# Side-chain requirements for a nanobody against a Zooshikella DUF413 protein

The surface that this nanobody covers on the DUF413 domain-containing protein from Zooshikella is largely helical and bordered by loops. It mixes leucine and methionine side chains with asparagines and charged residues.

Target sequence: MSTATLSQSFNTVKRFFDDVHFPYGFQRSGFFSIRESNTLTSIGDALKALSEGSREPQSDEETNFVRVVRGEAAPSTFVEKTWMKYLNKINMEDAYTAVYFDED

Starting nanobody: QVQLVESGGGLVQAGGSLRLSCAASGFTIDVWRMEWYRQAPGKEREGVAAISTNGHGTRYADSVKGRFTISRDNAKNTVYLQMNSLKPEDTAVYYCNVGLFLGTTVLVSYWGQGTQVTVSA

Modelled complex:
Amino acid sequence: MSTATLSQSFNTVKRFFDDVHFPYGFQRSGFFSIRESNTLTSIGDALKALSEGSREPQSDEETNFVRVVRGEAAPSTFVEKTWMKYLNKINMEDAYTAVYFDED
Amino acid sequence: QVQLVESGGGLVQAGGSLRLSCAASGFTIDVWRMEWYRQAPGKEREGVAAISTNGHGTRYADSVKGRFTISRDNAKNTVYLQMNSLKPEDTAVYYCNVGLFLGTTVLVSYWGQGTQVTVSA
């Protein structure tokens, strides 16, 4: 099933950027393919909101995505793998600041 | 399900060494940040050491720098804390923690049940 024709999953109007960890964008970081970068940019705002719990899942795809972020299921879709890769990369960089260490 | 099991604690004389292990099951640690914490009786839990997912970023509490070393073996799904030159002040229950963060938001955090370390004078 094409995400372009039938998906109501991960709909959002805002493009997603992370200038703190990727000041030159996802693709220029060297960690993300073109496809991964486009996925993050186009739907990352929805993925962030679902991960944080500020948006409730409204489809089976979104429900499984939330389970994956919570460690309750393994990533299986391209979207899930891309987001978990993004979270992994920003957690590698968090050893830089003492704030994360002290807050837990 | 996700589980963390600490081992390697025990009773040791001051100046001695112990190696703690934290074995993970139900997930692979290669995508998650790993940390060691400790809690002495009547005190608040404190961070001891942290290691990045790739093992290159490490951080230590000032009280343990130069004495403790955190490491990870992703193939064995295990994190270690090598504790040398132990002092009575190191006496505590030691816990491992795994976590994912989005900025300052903790998305996921799992704790082990802890292992006791007792350092006698």
């Amino acid at each position: 099933m094409s995400t372009a024709t039938l998906s109501q999953s991960f709909n959002t109007v805002k493009r997603f950027f992370d200038d703190v960890h990727f000041p030159y964008g996802f693709q220029r970081s060297g960690f993300f393919s073109i496809r991964e970068s486009n996925t993050l940019t186009s739907i990352g705002d929805a993925l962030k909101a679902l991960s944080e719990g500020s948006r409730e899942p409204q489809s089976d795809e979104e429900t499984n995505f939330v389970r994956v972020v919570r460690g309750e299921a393994a990533p299986s879709t391209f979207v899930e793998k891309t987001w978990m890769k993004y979270l992994n990369k920003i957690n590698m960089e968090d050893a830089y600041t003492a704030v994360y260490f002290d807050e837990d | 399900q996700v589980q963390l099991v600490e081992s390697g604690g025990g009773l040791v004389q001051a100046g001695g060494s112990l190696r703690l292990s934290c074995a993970a099951s139900g997930f692979t640690i290669d995508v998650w940040r790993m940390e060691w914490y400790r809690q002495a009786p009547g005190k608040e839990r404190e961070g001891v050491a942290a290691i990045s997912t790739n093992g290159h970023g490490t951080r230590y509490a000032d009280s343990v720098k130069g004495r403790f070393t955190i490491s990870r073996d992703n193939a064995k799904n295990t994190v270690y804390l090598q504790m040398n030159s132990l002092k009575p002040e190191d006496t505590a229950v030691y816990y491992c923690n795994v976590g994912l963060f989005l900025g300052t938001t903790v998305l996921v955090s799992y704790w082990g049940q802890g292992t006791q370390v007792t350092v006698s004078a």

All structures and effects on binding described here are computed by a structure prediction model, and none is measured. Residues are numbered sequentially along each chain, not by an antibody scheme.

In the starting model, L102 and L107 of the binder's CDR3 cover a patch formed by target K48, S51, E52 and L87, while binder V108 and Y110 meet target R70. CDR1 reaches target G71 and D94, and CDR2 lies against target N88, M92 and F101. Each mutant is compared with its parent, the best design up to that point, and its replacements are carried forward only where stated.

## 1. A50N

Binder A50, in CDR2, rests against target F101. A50N is expected to raise affinity for the target, and the mutant becomes the parent.

The binder shifts, bringing N50 against target M92. In CDR1, V31 now meets target P75, W32 meets target M84, and R33 forms a backbone hydrogen bond to target N88. These gains may outweigh the contacts lost elsewhere, so the benefit could owe more to the new placement than to asparagine itself.

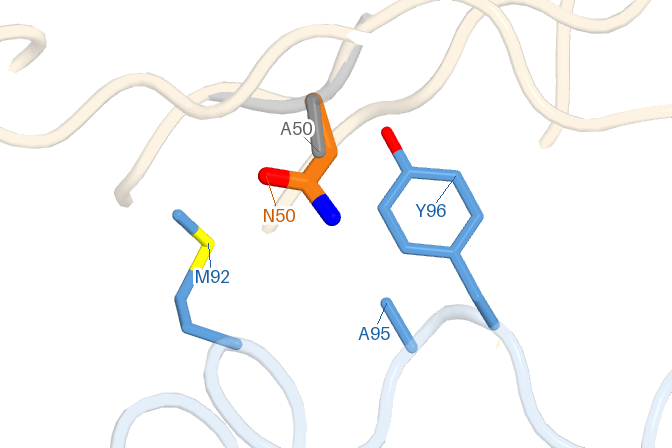
A50N near target M92, A95 and Y96, with the old binder laid onto the new pose, the old side chain gray, the new one orange and target residues blue. These views use one predicted model apiece and draw its polar contacts as dashes; some don't hold up in repeat predictions, and the text doesn't count them.

## 2. L100Q

Binder L100, in CDR3, lies against target M84 and L87. With L100Q, the binder is expected to bind much less tightly.

The mutant cannot be placed reliably on the target. A polar amide is probably a poor substitute for leucine against these hydrophobic side chains.

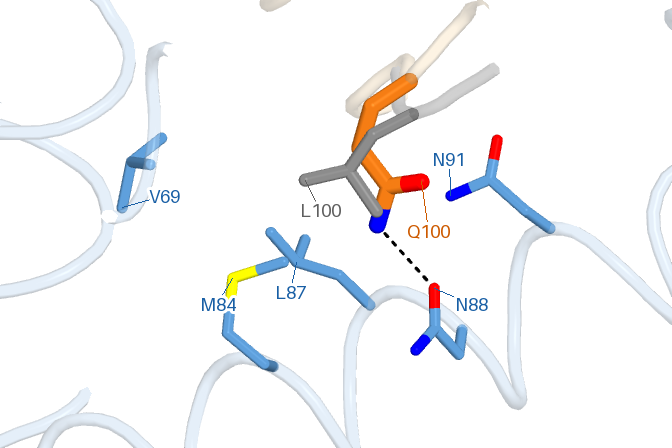
L100Q with target V69, M84, L87, N88 and N91.

## 3. L107W

Binder L107, also in CDR3, contacts target S51. The binder bearing L107W is predicted to underperform the parent by a wide margin.

No dependable arrangement of the complex emerges. The indole ring may be too large for a space that accommodates leucine.

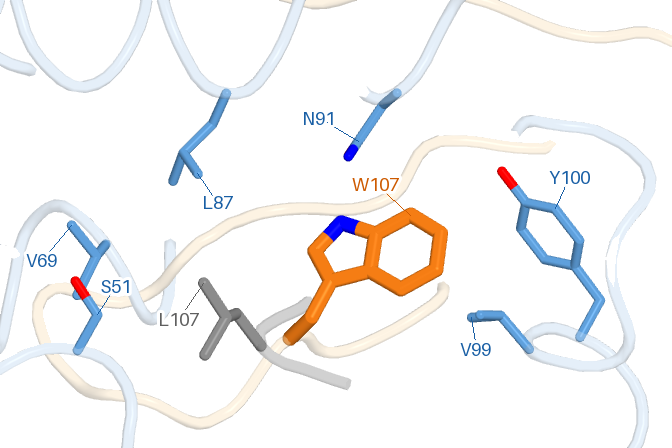
L107W laid onto the parent's pose, near target S51, V69 and L87.

## 4. F101Y

Binder F101, in CDR3, makes a backbone hydrogen bond to target N91 and leans on both N91 and D94. If F101Y is tested, it should come out about level with the parent, which is retained.

Tyrosine keeps the interactions with target N91 and adds a hydrogen bond to its backbone, but loses target D94. The gain and the loss may cancel.

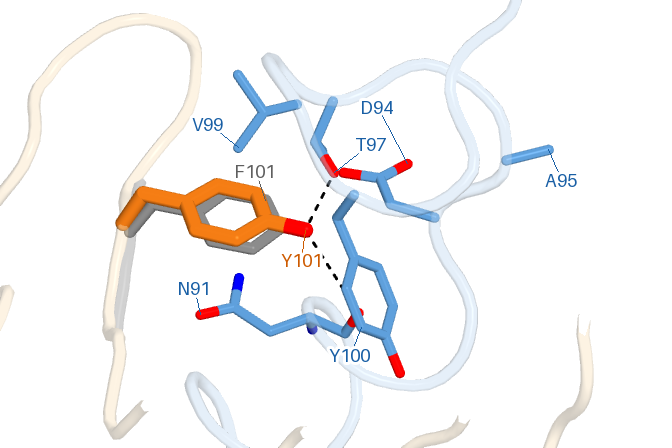
F101Y with target N91, D94, A95 and nearby loop residues.

## 5. V48M

Binder V48 is a framework residue with no consistent target contact. V48M is expected to raise affinity, and it is carried forward.

Methionine just grazes target Y96. Its longer, flexible side chain may help accommodate that residue, although so faint a contact hardly explains the improvement.

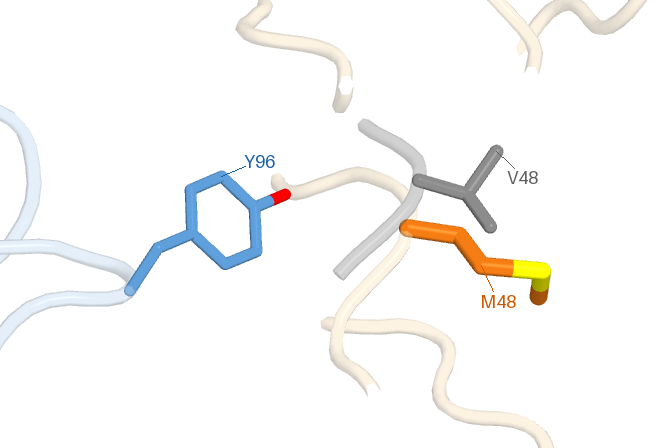
V48M with target Y96.

## 6. V31T

Binder V31, in CDR1, sits against target P75 and makes a backbone hydrogen bond to target N88. With V31T, binding is expected to be far weaker.

The hydrogen bond survives, but the P75 contact disappears and the binder shifts. Binder R59 loses its hydrogen bond to the backbone of target M92, and binder F101 leaves target D94. Threonine is close to valine in shape, which suggests that its hydroxyl is unwelcome beside the proline ring.

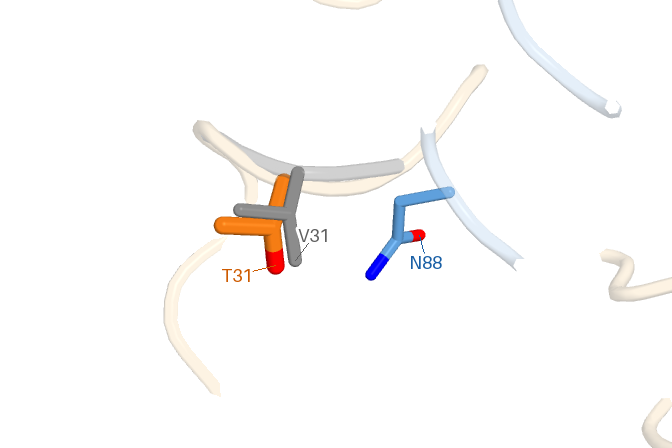
V31T near target N88, with the old binder laid onto the new pose.

## 7. V106P

Binder V106, in CDR3, only brushes target R70. The binder bearing V106P is predicted to fall far short of the parent.

Proline makes no lasting contact, and the binder moves. Its L100 gains target N91, but its F101 no longer rests against target N91 or D94, and its R59 loses a hydrogen bond to the backbone of target E93. Proline's restricted backbone may distort the loop.

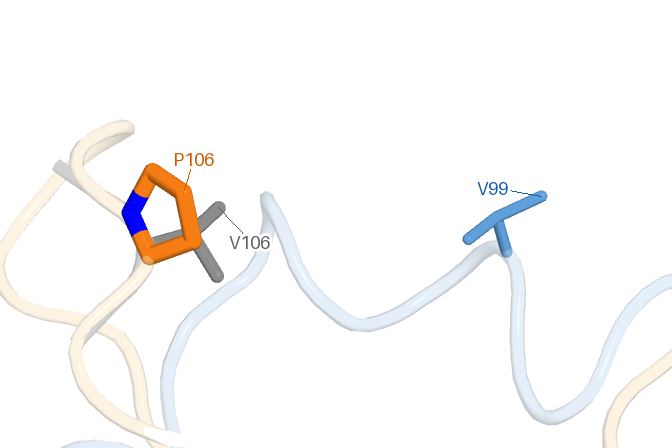
V106P with target V99.

## 8. V106E

The same binder valine, at the fringe of target R70, is replaced by glutamate. If tested, V106E should come out far behind the parent.

Glutamate forms no steady contact, even with the oppositely charged arginine. In the shifted complex, binder R59 gains target Y96 but loses its interactions with target M92 and E93. Taken with the proline result, this suggests that valine supports the shape of CDR3.

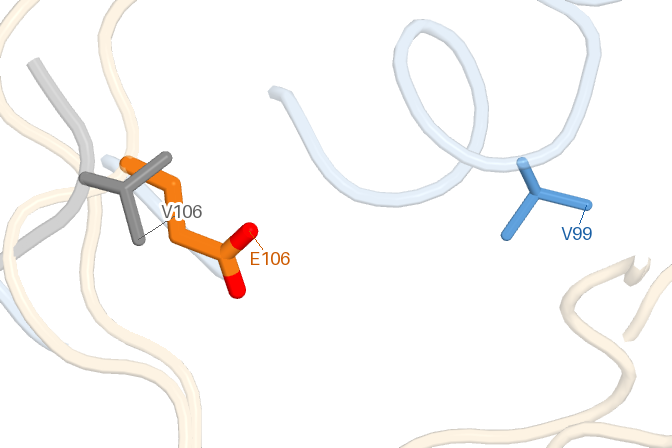
V106E with target V99.

## 9. V108T

Binder V108, in CDR3, lies along target R70. V108T is expected to lower affinity sharply.

Threonine keeps that contact and adds a hydrogen bond to the R70 backbone. The binder shifts, its L100 gaining target N88 and N91 and its F101 gaining target Y96. These contacts do not explain the decline, and they show that an added hydrogen bond need not improve a design.

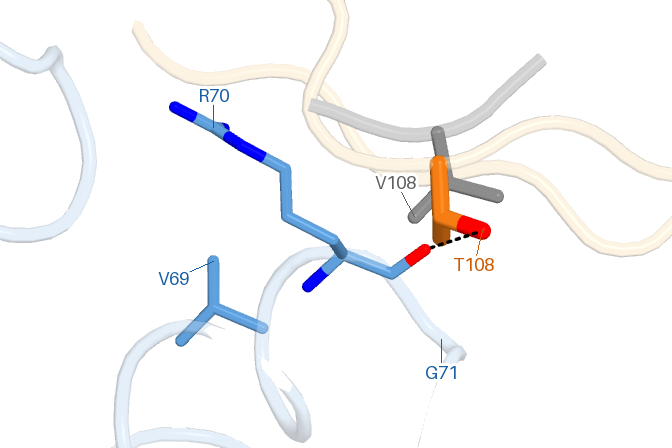
V108T with target V69, R70 and G71.

## 10. T105N

Binder T105, in CDR3, makes marginal contact with target E52. With T105N, the binder is expected to bind far less tightly.

The model finds no trustworthy placement. Losing so light a contact seems an insufficient cause, and threonine's compact, β-branched side chain may instead help organize the loop.

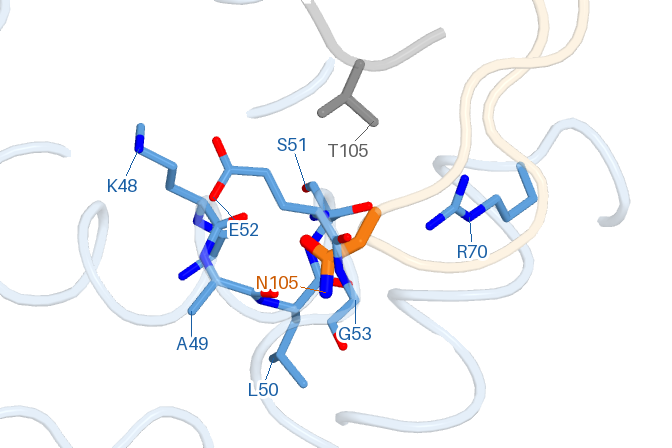
T105N laid onto the parent's pose, near target K48, S51, E52 and R70.

## 11. V31T and A49L

Binder V31 contacts target P75 and N88, while framework A49 makes a backbone hydrogen bond to target Y96. The binder bearing V31T and A49L is predicted to perform far below the parent.

Here T31 keeps valine's contacts, but L49 loses the hydrogen bond and only skims target Y96. Binder R59 also separates from target M92 and E93. Because V31T alone is already strongly unfavorable, the contribution of A49L remains unclear.

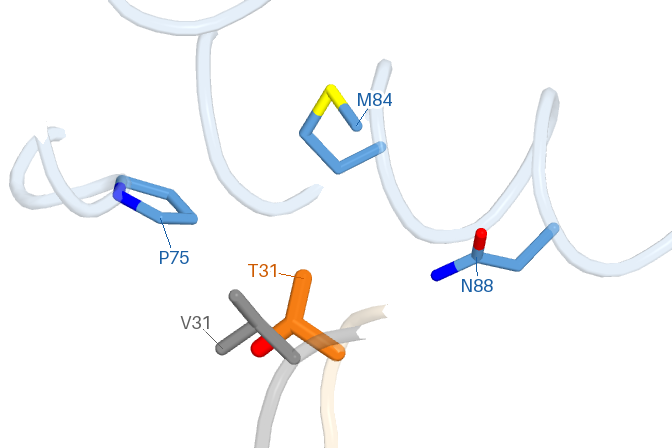
V31T in the double mutant, with target P75, M84 and N88.

## 12. N50A and F101I

Binder N50 touches target M92, and binder F101 lies against target N91, D94 and A98. If N50A and F101I are tested together, the mutant should come out ahead of the parent. Both are carried forward, returning position 50 to alanine.

A50 still meets target M92, while I101 retains only the backbone hydrogen bond to target N91. Binder R33 gains contact with target N88, and binder L100 with target N88 and N91. Smaller side chains may let these residues settle against the helix, but neither replacement can be credited alone.

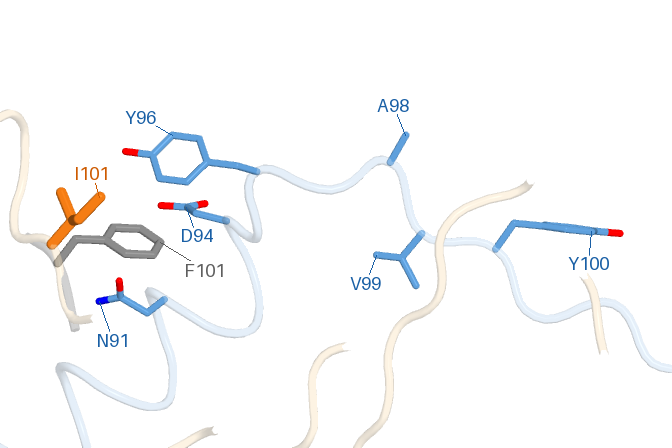
F101I in the double mutant, with target N91, D94, Y96 and A98.

## 13. I51F

Binder I51, in CDR2, lightly touches target M92. I51F is expected to reduce affinity greatly.

Phenylalanine finds no stable partner on the target, and the binder moves. Its R33 gains a hydrogen bond to the backbone of target N91, but loses its bond to target N88 and its packing against both asparagines. The ring may disturb the binder's own packing, with effects that reach CDR1.

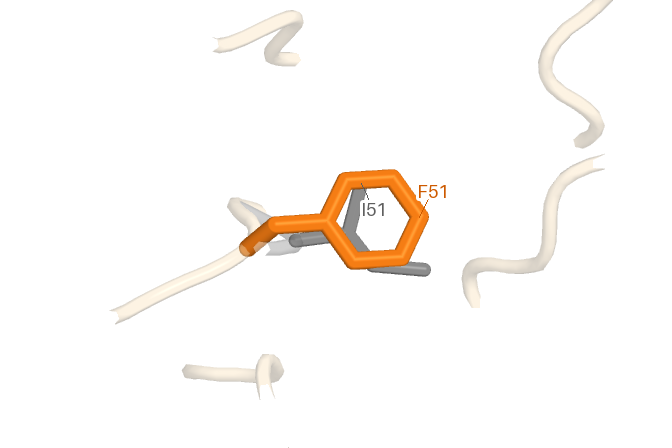
I51F with the old binder laid onto the new pose and no target residue near enough to draw.

## 14. L102M

Binder L102, in CDR3, nestles against target K48, E52 and L87. With L102M, much weaker binding is expected.

Methionine keeps these partners and also reaches target S51 and W83, while binder T105 loses target E52. The contacts alone do not account for so large a decline. Possibly the branched leucine fits better and costs less to immobilize.

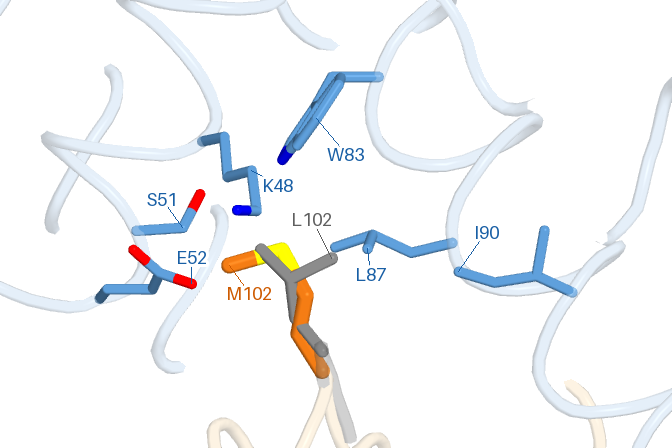
L102M with target K48, S51, E52, W83, L87 and I90.

## 15. A50V and T105Y

In this parent, binder A50 contacts target M92 and binder T105 rests on target E52. The binder bearing A50V and T105Y is predicted to underperform the parent severely.

The complex rearranges so that V50 meets target F101 instead of M92. Y105 stays against target E52, but binder L102 loses that residue. Extra bulk at either position could displace the binder, and the two effects cannot be separated.

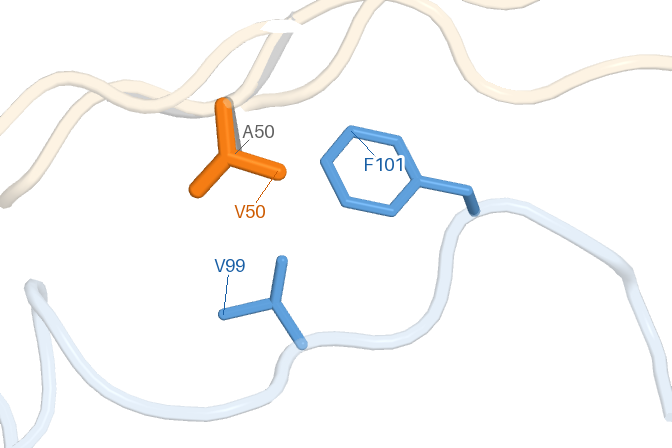
A50V near target V99 and F101, with the old binder laid onto the new pose.

## 16. T105N

Asparagine again replaces binder T105, this time in a parent where threonine sits more firmly against target E52. If tested, this mutant should finish far behind the parent.

Once more the complex cannot be modelled with confidence. The same result in two backgrounds strengthens the inference that threonine's shape matters, since another small polar residue does not substitute for it.

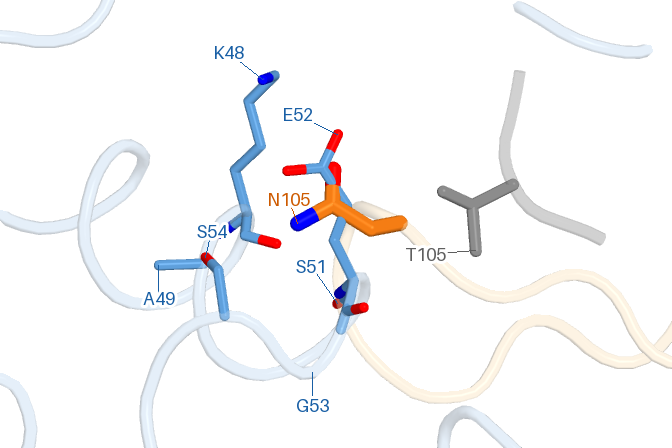
T105N laid onto the parent's pose, near target K48, S51, E52 and S54.

## 17. S52K and L102M

Binder S52, in CDR2, grazes target M92, and binder L102 contacts target K48, E52 and L87. Together, S52K and L102M are expected to lower affinity substantially.

The binder's position becomes uncertain. L102M is strongly unfavorable by itself, so any further cost of a long, charged lysine near target M92 is conjecture.

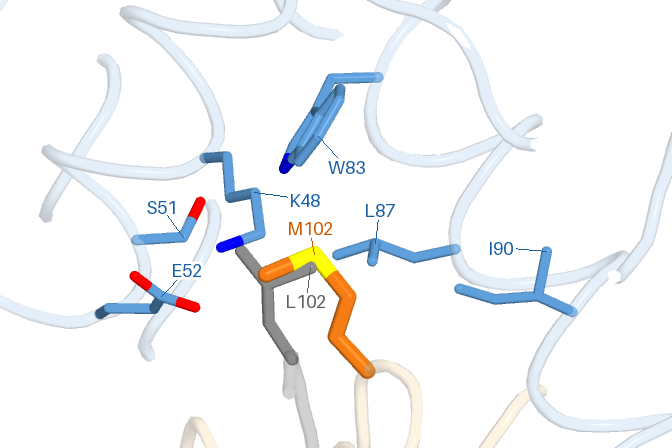
L102M in the double mutant, with target K48, E52, W83 and L87.

## 18. V31A and I51L

Binder V31 touches target P75 and bonds through its backbone to target N88, while binder I51 lies at the edge of target M92. With V31A and I51L, the binder is expected to bind much less tightly.

No reliable complex is obtained. Alanine may be too short to reach the proline, or leucine may alter the packing beneath CDR2, but neither replacement is examined alone.

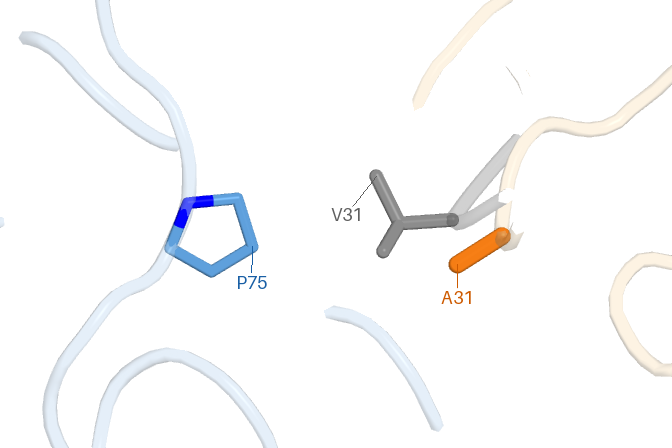
V31A in the double mutant, laid onto the parent's pose near target P75.

## The resulting design and what the target favors

The best design is mutant 12, which differs from the start by V48M and F101I, since A50N is reversed along the way. It is predicted to bind far better than the starting nanobody, and its interface is modelled with confidence.

Final nanobody: QVQLVESGGGLVQAGGSLRLSCAASGFTIDVWRMEWYRQAPGKEREGMAAISTNGHGTRYADSVKGRFTISRDNAKNTVYLQMNSLKPEDTAVYYCNVGLILGTTVLVSYWGQGTQVTVSA

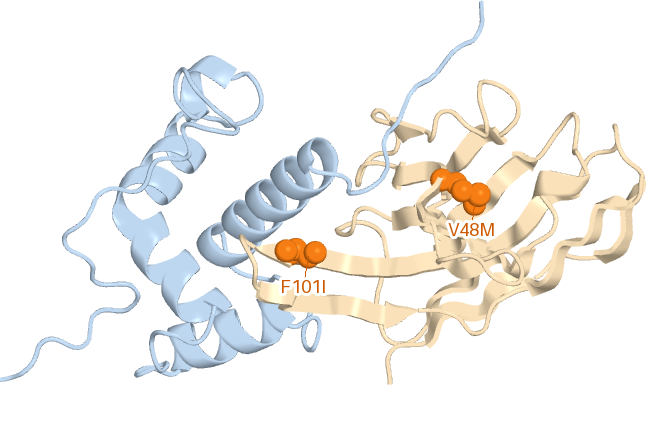
The final complex, with the target pale blue, the binder pale orange and the side chains introduced by V48M and F101I as orange spheres.

The predictions favor a binder that combines backbone hydrogen bonds to the target's asparagines with aliphatic packing beside them. Binder V31 and R33 bond to target N88, and binder I101 to target N91. Binder L100, L102 and L107 surround target L87, and all are best left as leucine: glutamine, methionine and tryptophan, respectively, are strongly disfavored. Around this center, binder V31 offers a nonpolar side chain to target P75, binder W32 spans target G71 and M84, and binder T105 meets target E52. Binder V108 and Y110 hold target R70.

The models also favor methionine at binder position 48, and isoleucine at 101 in combination with alanine at 50. They disfavor threonine in place of binder V31 or V108, even where a hydrogen bond is gained. Finally, they favor keeping the binder's β-branched I51, T105 and V106, which touch the target modestly or hardly at all but may maintain the loop shapes on which the interface depends.